# Shaping a minibinder for an MvdD family maturase

The target is an MvdD family ATP-grasp ribosomal peptide maturase from Rhodospirillales.

Target sequence: MTILIVASTEDSWTADAVHESLLADGADAVRLVTDHFPLSVRMAAHSGNAGENARLFIDGRTIDLASVSAVWHRRWRTAATVTSLDIPDDVRQAIQRESTASLEGVVGALPCFHLDQPATIARARNRPLQLALARQLGIEVPRTLTTNSPQDALSFFDECNGDVVVKMLSSFSVRDESGHDQVVMTNRVTSEHLRKIDTLSKCPMTFQERIPKSMELRITVVGCEIFAASVESGLEPTAETDFRRGFVKLSQHWKPYRLPPEFAERLLAFMDALQMNYGAIDVIVTPDGRYVFLEDNPVGQFGWVEHATGMPIARTIARLLTGGVQRRVDLPTVSCNLGSFARSAN

Starting binder: MEEVREELAERLERLLERYHEEGKINSEIANYILAFFKYLAEKARSEEEIRRLYDEIARFVRGYIASGKNFYSEEAMIDVDRLMARLQREF

Modelled complex:
Amino acid sequence: MTILIVASTEDSWTADAVHESLLADGADAVRLVTDHFPLSVRMAAHSGNAGENARLFIDGRTIDLASVSAVWHRRWRTAATVTSLDIPDDVRQAIQRESTASLEGVVGALPCFHLDQPATIARARNRPLQLALARQLGIEVPRTLTTNSPQDALSFFDECNGDVVVKMLSSFSVRDESGHDQVVMTNRVTSEHLRKIDTLSKCPMTFQERIPKSMELRITVVGCEIFAASVESGLEPTAETDFRRGFVKLSQHWKPYRLPPEFAERLLAFMDALQMNYGAIDVIVTPDGRYVFLEDNPVGQFGWVEHATGMPIARTIARLLTGGVQRRVDLPTVSCNLGSFARSAN
Amino acid sequence: MEEVREELAERLERLLERYHEEGKINSEIANYILAFFKYLAEKARSEEEIRRLYDEIARFVRGYIASGKNFYSEEAMIDVDRLMARLQREF
């Protein structure tokens, strides 16, 4: 029984933690470094009336994909090394597209457990969908406007009494007038941003009411397990004394946090609605004790949370991959046999 | 050596907090960088190695921002992972 770890050359610390935990459990863990396909990783996949078979050739080892019992989709960087070839750009792009379609298609079609299915991950990235599902499940969300209309943005700004942050729904860089890449960040909106409101017609933006916070939560969900960590928000500066008692510098001391059971159950229901086993969820706790959902990163980094708190996230991911702990979602990839989906957490 | 680890972790945290307040780095990537420093600093064999580790990470963060980039994307996380993979091999 082989566990396939889909990773990149850059992914060492986080992938290593899970890989080492799998090896400690006696699992046959194989790392597929997708960057090296197609130049040094080889694949052969057959389909036909006699059925399916596929093999990978990695570092002199032949991996029969029929032996793969689970796939961890940590990071896809398929054919990244092709960029170093001295060939025409359109040929390079064609190789990258075909390599991506081929390798991701064959691996994604494996009739095994996937943590998590790439198509399901792609759906879970939809930020407006996340907010709608959270609200429908009784989880508080901030007022949010996604628009390319300057008039609607100004109205929203007034509606929120100027207490608004700006963020992008996707990851990308926007070149400024000096030619440097810039990303619109989660910032409180200023008068300078208002002067640039006309740029909105060229690029849609997301505006969100700013939620006052007493704590920030990072909540890593792994199957039925919830690993919540908290950090207290910084104190507002005061000018009352020389030693600036109110200016205590907030150290980023993340520590384990116990969620209210009802909120934890709503988060698991949220994961079920997305059909996901893994998520890295950001939540604000307000000064009056409300839990406000901000976003879910379905492939979010957990290594820093685990290091800061000692919570065994990598171990739990490894056990989810081996079937040593309960999975919440185990979707079929090859047949249309739809089994019952278990929603309960024990 | 514990005093050096703590001193340099606090220094790195202040640098990252400054960029966070300026909107140049998100919390996820800032916490990831800080946690990686602490992780590798605990494995260091001398105070000189801890200082070199700090210098490498601080230089990377400052240089990334100075080049007009910021730490808000998956590509930025990949660039951080690339640094970390290199440092893990060297230290």

All structures and binding effects here are computed, and none has been tested in the lab.

## Helices 2 and 4

The first design makes Ala35→Thr + Phe36→Tyr in the binder's helix 2. Both original residues rest against the target's Trp13, and Ala35 also meets its Trp304. When you put the pair into the binder, predicted affinity holds, so the starting design remains the current lead. Tyr36 keeps the Trp13 contact, while Thr35 trades it for target His307. There seems to be room for these modest, polar additions.

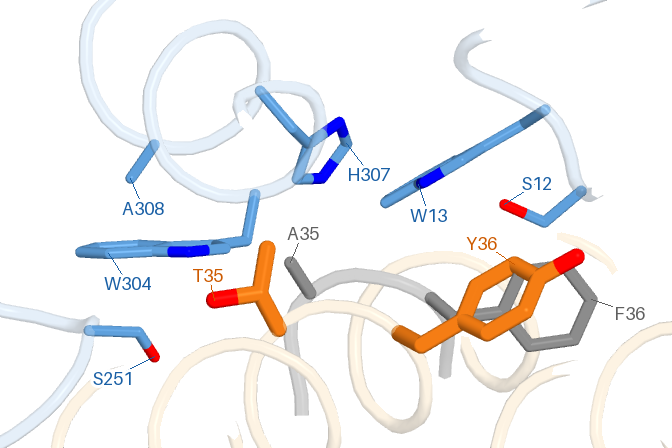
Ala35→Thr + Phe36→Tyr near target Trp13, Trp304 and His307, with old side chains gray, new ones orange and target residues blue. These views use one predicted model apiece and draw its polar contacts as dashes; the description keeps to bonds found in a majority of the models.

Next comes Asp81→Tyr + Gln88→Thr in helix 4. Asp81 forms a salt bridge with target Arg75, while Gln88 only grazes target Ser12, Trp13 and Asp16. The predicted call is sharply reduced binding. The model cannot place this binder reliably, so there are no new contacts to read. Replacing a salt bridge with a bulky ring is a plausible cause, but either mutation could contribute.

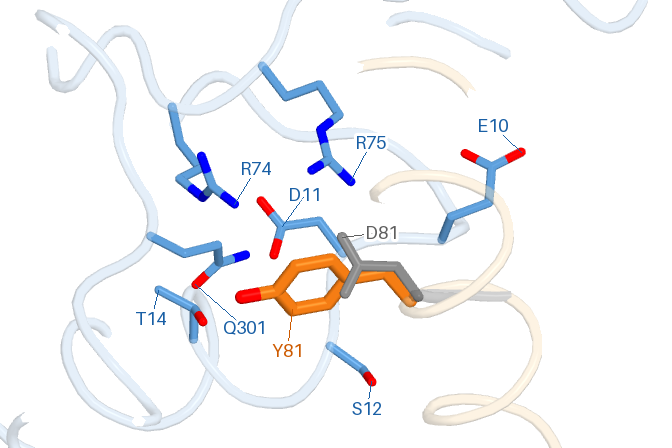
Asp81→Tyr, overlaid on the current lead's pose, near target Glu10, Arg74 and Arg75.

Asp81→Lys reverses the charge of that same aspartate, which lies near the target's acidic Glu10 and Asp11 as well as Arg75. Evaluated in the model, the mutation hurts binding. Lys81 still touches target Glu10, but now brings a positive charge close to Arg74 and Arg75. In this mixed patch, suiting the arginines appears to matter more than suiting the acids.

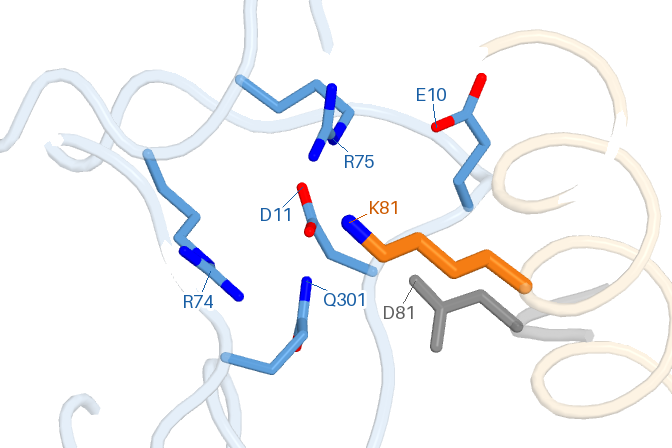
Asp81→Lys among target Glu10, Asp11, Arg74 and Arg75.

## The loop beside the target's Met185

Tyr72→Arg replaces a binder loop residue whose ring leans on target Met185. What this does to predicted binding is leave it as is. Arg72 only skims target Met185, Thr186 and Asn187, which suggests that the ring's closer contact is worth little.

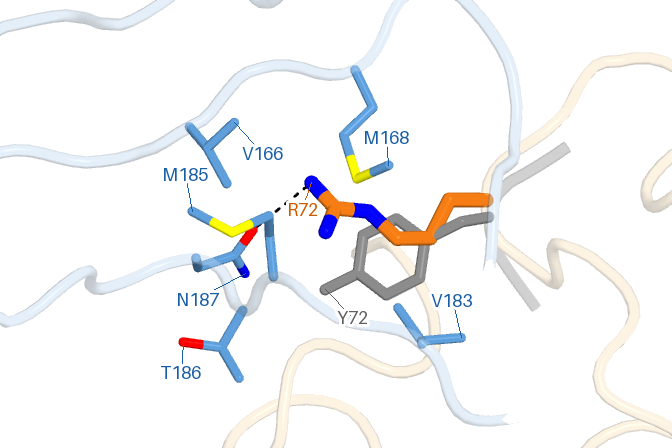
Tyr72→Arg beside target Met185, Thr186 and Asn187.

Tyr72→Gln puts a neutral amide in place of the same ring. On this mutation, the prediction is that binding is unaffected, and the current lead stands. Gln72 hardly reaches target Met185, while binder Lys38 picks up a contact with target His307. With both a charged and a neutral replacement tolerated, position 72 looks permissive.

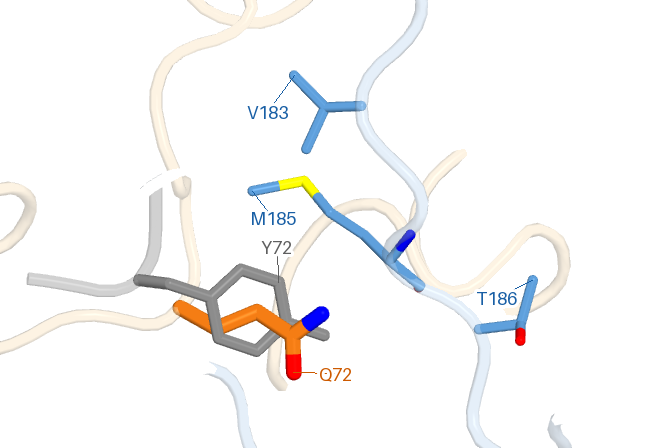
Tyr72→Gln beside target Val183, Met185 and Thr186.

## Helix 2 and the loop at position 70

Ala35→Leu enlarges the binder's small side chain between target Trp13 and Trp304. With leucine in place, predicted affinity falls. Leu35 meets target Trp304 and Ala308, the binder shifts, and its Ile78 and Asp81 come away from target Glu10. Threonine also loses the Trp13 contact without evident cost, so the likelier problem is leucine's bulk displacing the binder.

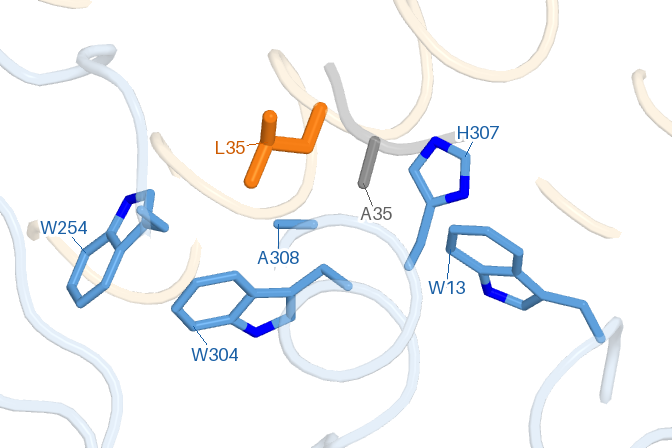
Ala35→Leu near target Trp13, Trp304 and Ala308.

Ile29→Ala trims a binder residue that has no lasting contact with the target. The predicted call is enhanced binding, and this design becomes the current lead. Ala29 makes no lasting contact either, but binder Lys38 now reaches target His307, and binder Gln88 hydrogen bonds to target Asp16 and the Trp13 backbone. Some contacts go, including binder Met77 against target Gln301. A smaller side chain may let the helices settle differently.

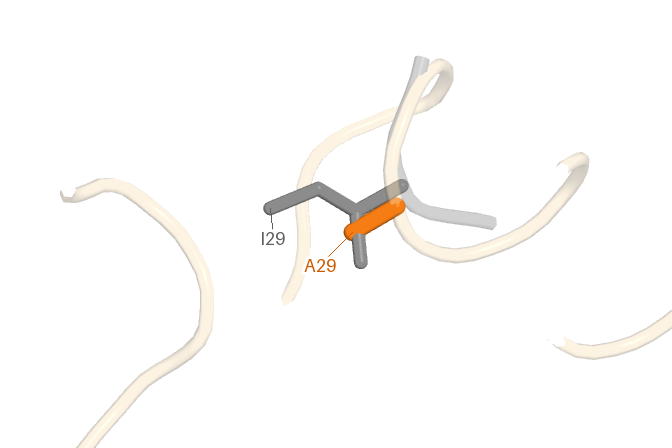
Ile29→Ala, with no target residue close enough to draw.

With Ala29 carried forward, Asn70→Thr alters a binder loop residue that just brushes target Val183. In the computed evaluation, it neither helps nor hurts binding and is set aside. Thr70 finds no steady partner, and there is probably little to lose in so faint a contact.

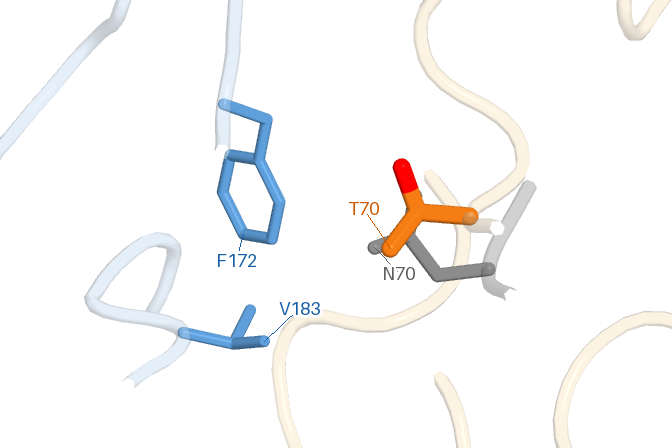
Asn70→Thr near target Phe172 and Val183.

Asn31→Asp adds a negative charge while nearly preserving shape. The binder's asparagine hydrogen bonds to target Trp254 and lies against Trp304. What the mutation does to predicted binding is weaken it greatly. Asp31 keeps both contacts, but binder Glu28 loses its hydrogen bond to the target's Gln301 backbone, and binder Lys38 and Ile78 lose packing. One likely cost is pulling a charged group out of water to sit among aromatic rings.

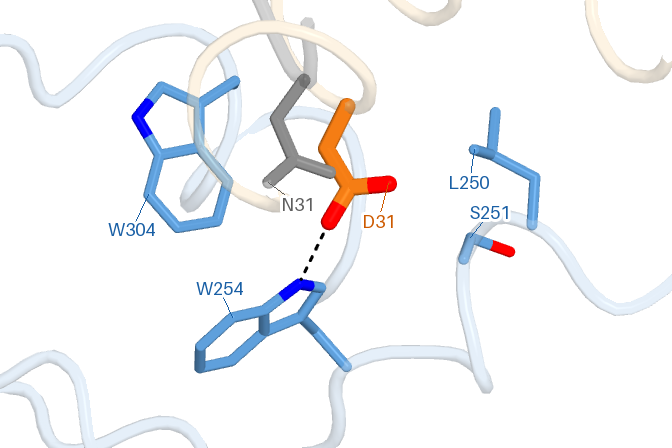
Asn31→Asp beside target Trp254 and Trp304.

Tyr32→His shrinks a binder ring nestled against target Trp13, Gln301 and Trp304. Here predicted binding improves, and His32 joins Ala29 in the current lead. The histidine keeps Trp13 and Gln301 but gives up Trp304, while binder Gln88 settles against target Ser12 and Trp13. Binder Asp81 also ends up farther from the like charge of target Asp11. The smaller ring may allow helix 4 to seat more comfortably.

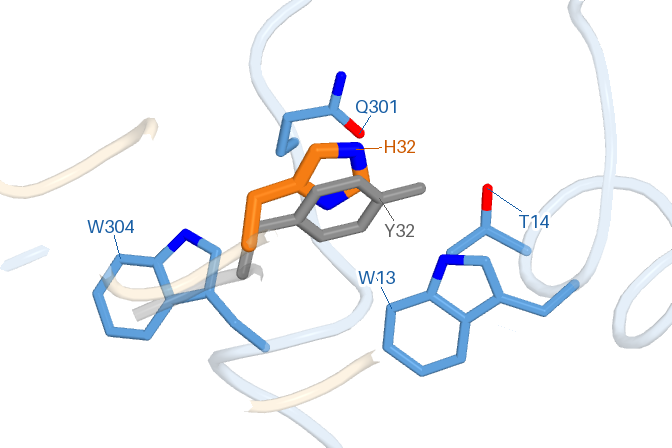
Tyr32→His near target Trp13, Gln301 and Trp304.

The next design combines Ala30→Phe + Asn70→Thr. Binder Ala30 has no stable target contact, and in the current lead Asn70 hydrogen bonds to target Ser173. When you put both in, predicted affinity rises, and both are carried forward. Phe30 has no stable target contact either, and Thr70 only grazes target Ser171 and Val183. The binder shifts, however, and its Asp81 presses against target Arg75 and hydrogen bonds to Gln301. The earlier neutral result for Thr70 hints at an indirect effect of Phe30, but the background differs, so neither mutation can take sole credit.

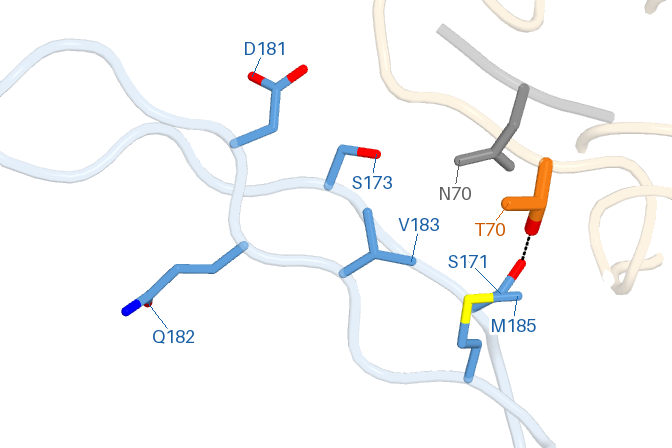
Asn70→Thr near target Ser171, Ser173 and Val183.

## The salt bridges and the target's Trp13

Glu28→Asp shortens a binder acid that pairs with target Arg218 and hydrogen bonds to the Gln301 backbone. On evaluation, the mutation hurts predicted binding. Asp28 keeps the salt bridge and finds a hydrogen bond to target Trp304, but both it and binder Asp81 lose their hydrogen bonds to Gln301. Reach seems to matter here along with charge.

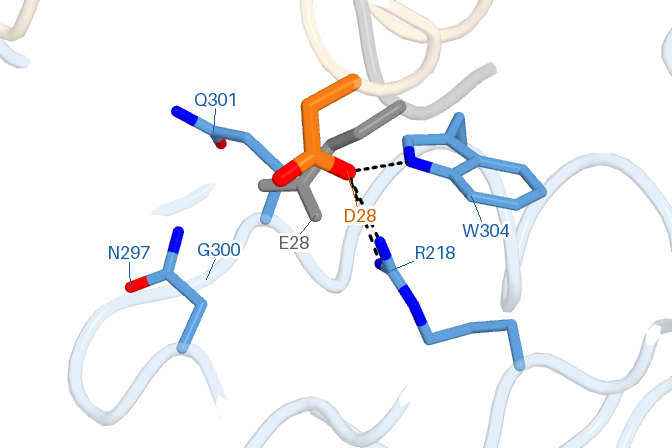
Glu28→Asp near target Arg218, Gln301 and Trp304.

Glu10→Arg + Arg82→Ala changes two binder charges. The binder's Glu10 has no regular target partner, whereas Arg82 forms a salt bridge with the target's own Glu10, close to target Arg77. The predicted call is reduced binding. Ala82 scarcely reaches that glutamate, and Arg10 brushes target Lys249. The lost salt bridge is the natural suspect, although a new positive charge near a lysine could share the blame.

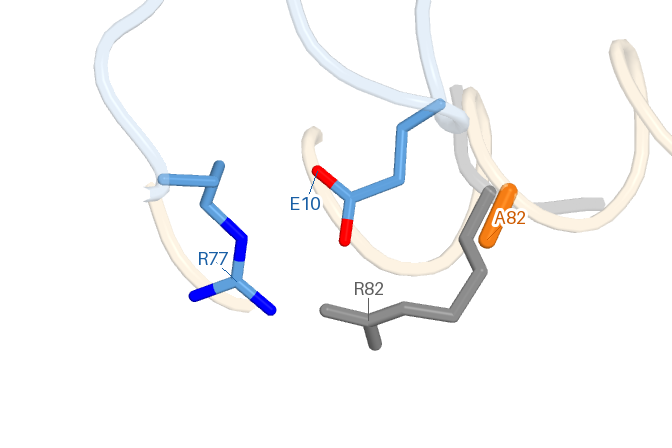
Arg82→Ala beside target Glu10 and Arg77.

Tyr39→Arg replaces a helix 2 ring that rests on target Trp13. Its predicted effect on binding is to weaken it severely. Arg39 still touches Trp13 and adds target His307, but binder Gln88 loses its hold on Trp13, and binder Asp81 trades its hydrogen bond to target Gln301 for a salt bridge with Arg74. A flexible, charged chain probably supports this arrangement less well than a flat ring.

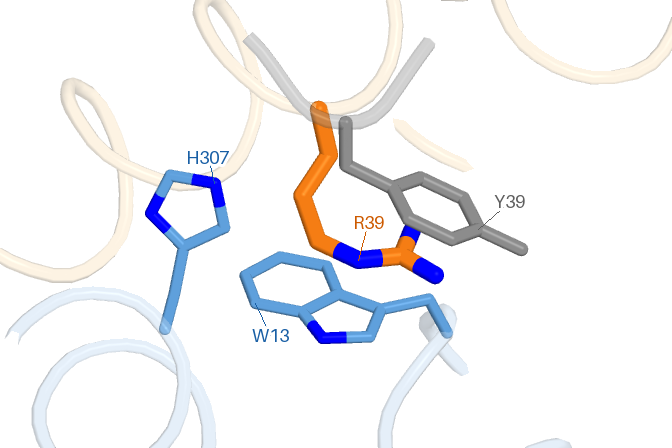
Tyr39→Arg beside target Trp13 and His307.

## Binder positions 89 and 21

Arg89→Gln removes a charge near the end of helix 4, where the arginine lightly touches target Thr9. As for predicted binding, it is unaffected, and the current lead keeps its arginine. Gln89 has no persistent target contact, so this position appears to contribute little.

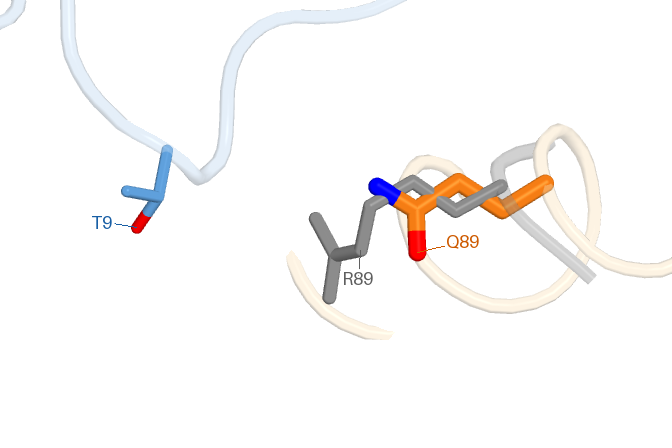
Arg89→Gln near target Thr9.

Glu21→Ala removes a helix 1 acid that makes no consistent contact with the target. When you put alanine there, predicted affinity holds, and the mutation is not kept. Ala21 is just as unengaged, which likely explains the result.

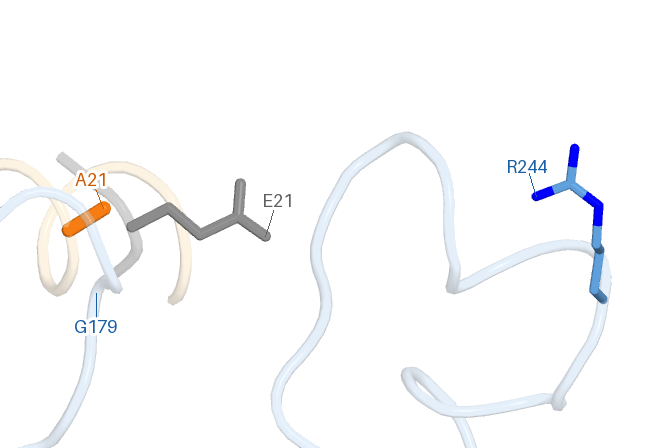
Glu21→Ala with target Gly179 and Arg244.

## The whole interface

The best design carries Ile29→Ala + Ala30→Phe + Tyr32→His + Asn70→Thr. It is predicted to bind far better than the start, with a confidently modeled interface.

Final binder: MEEVREELAERLERLLERYHEEGKINSEAFNHILAFFKYLAEKARSEEEIRRLYDEIARFVRGYIASGKTFYSEEAMIDVDRLMARLQREF

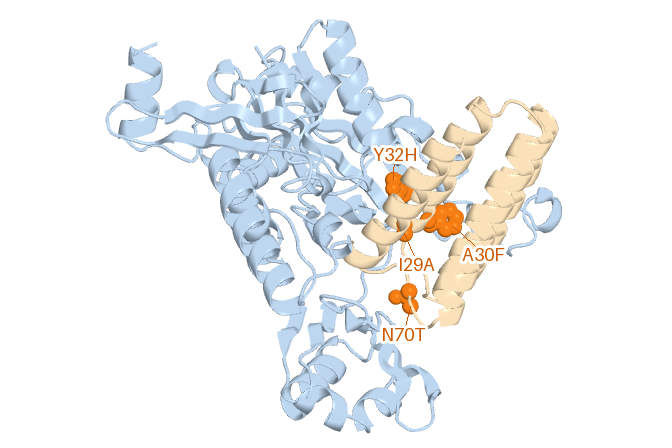
The final complex, with the target pale blue, the binder pale orange and the side chains that differ from the start as orange spheres.

The predictions favor a binder whose helix 2 fits closely over the target's Trp13 and Trp304. That means a neutral amide at binder position 31, histidine over tyrosine at 32, a small residue at 35, and aromatic rings at 36 and 39. Aspartate at 31, leucine at 35 and arginine at 39 are the choices to avoid.

Around those rings, the models prefer matched charges with enough reach: binder Glu28 for target Arg218 and Gln301, Asp81 for target Arg75, and probably Arg82 for target Glu10. Shortening the acid at 28 or reversing the charge at 81 is disfavored. Binder Gln88 adds hydrogen bonds to target Trp13 and Asp16, though its worth is never tested alone.

Binder positions 21, 70, 72 and 89 tolerate the replacements tried. Positions without steady target contacts still deserve attention, since the predictions favor alanine at 29 and, together with Thr70, phenylalanine at 30, perhaps for the way they seat the rest of the binder.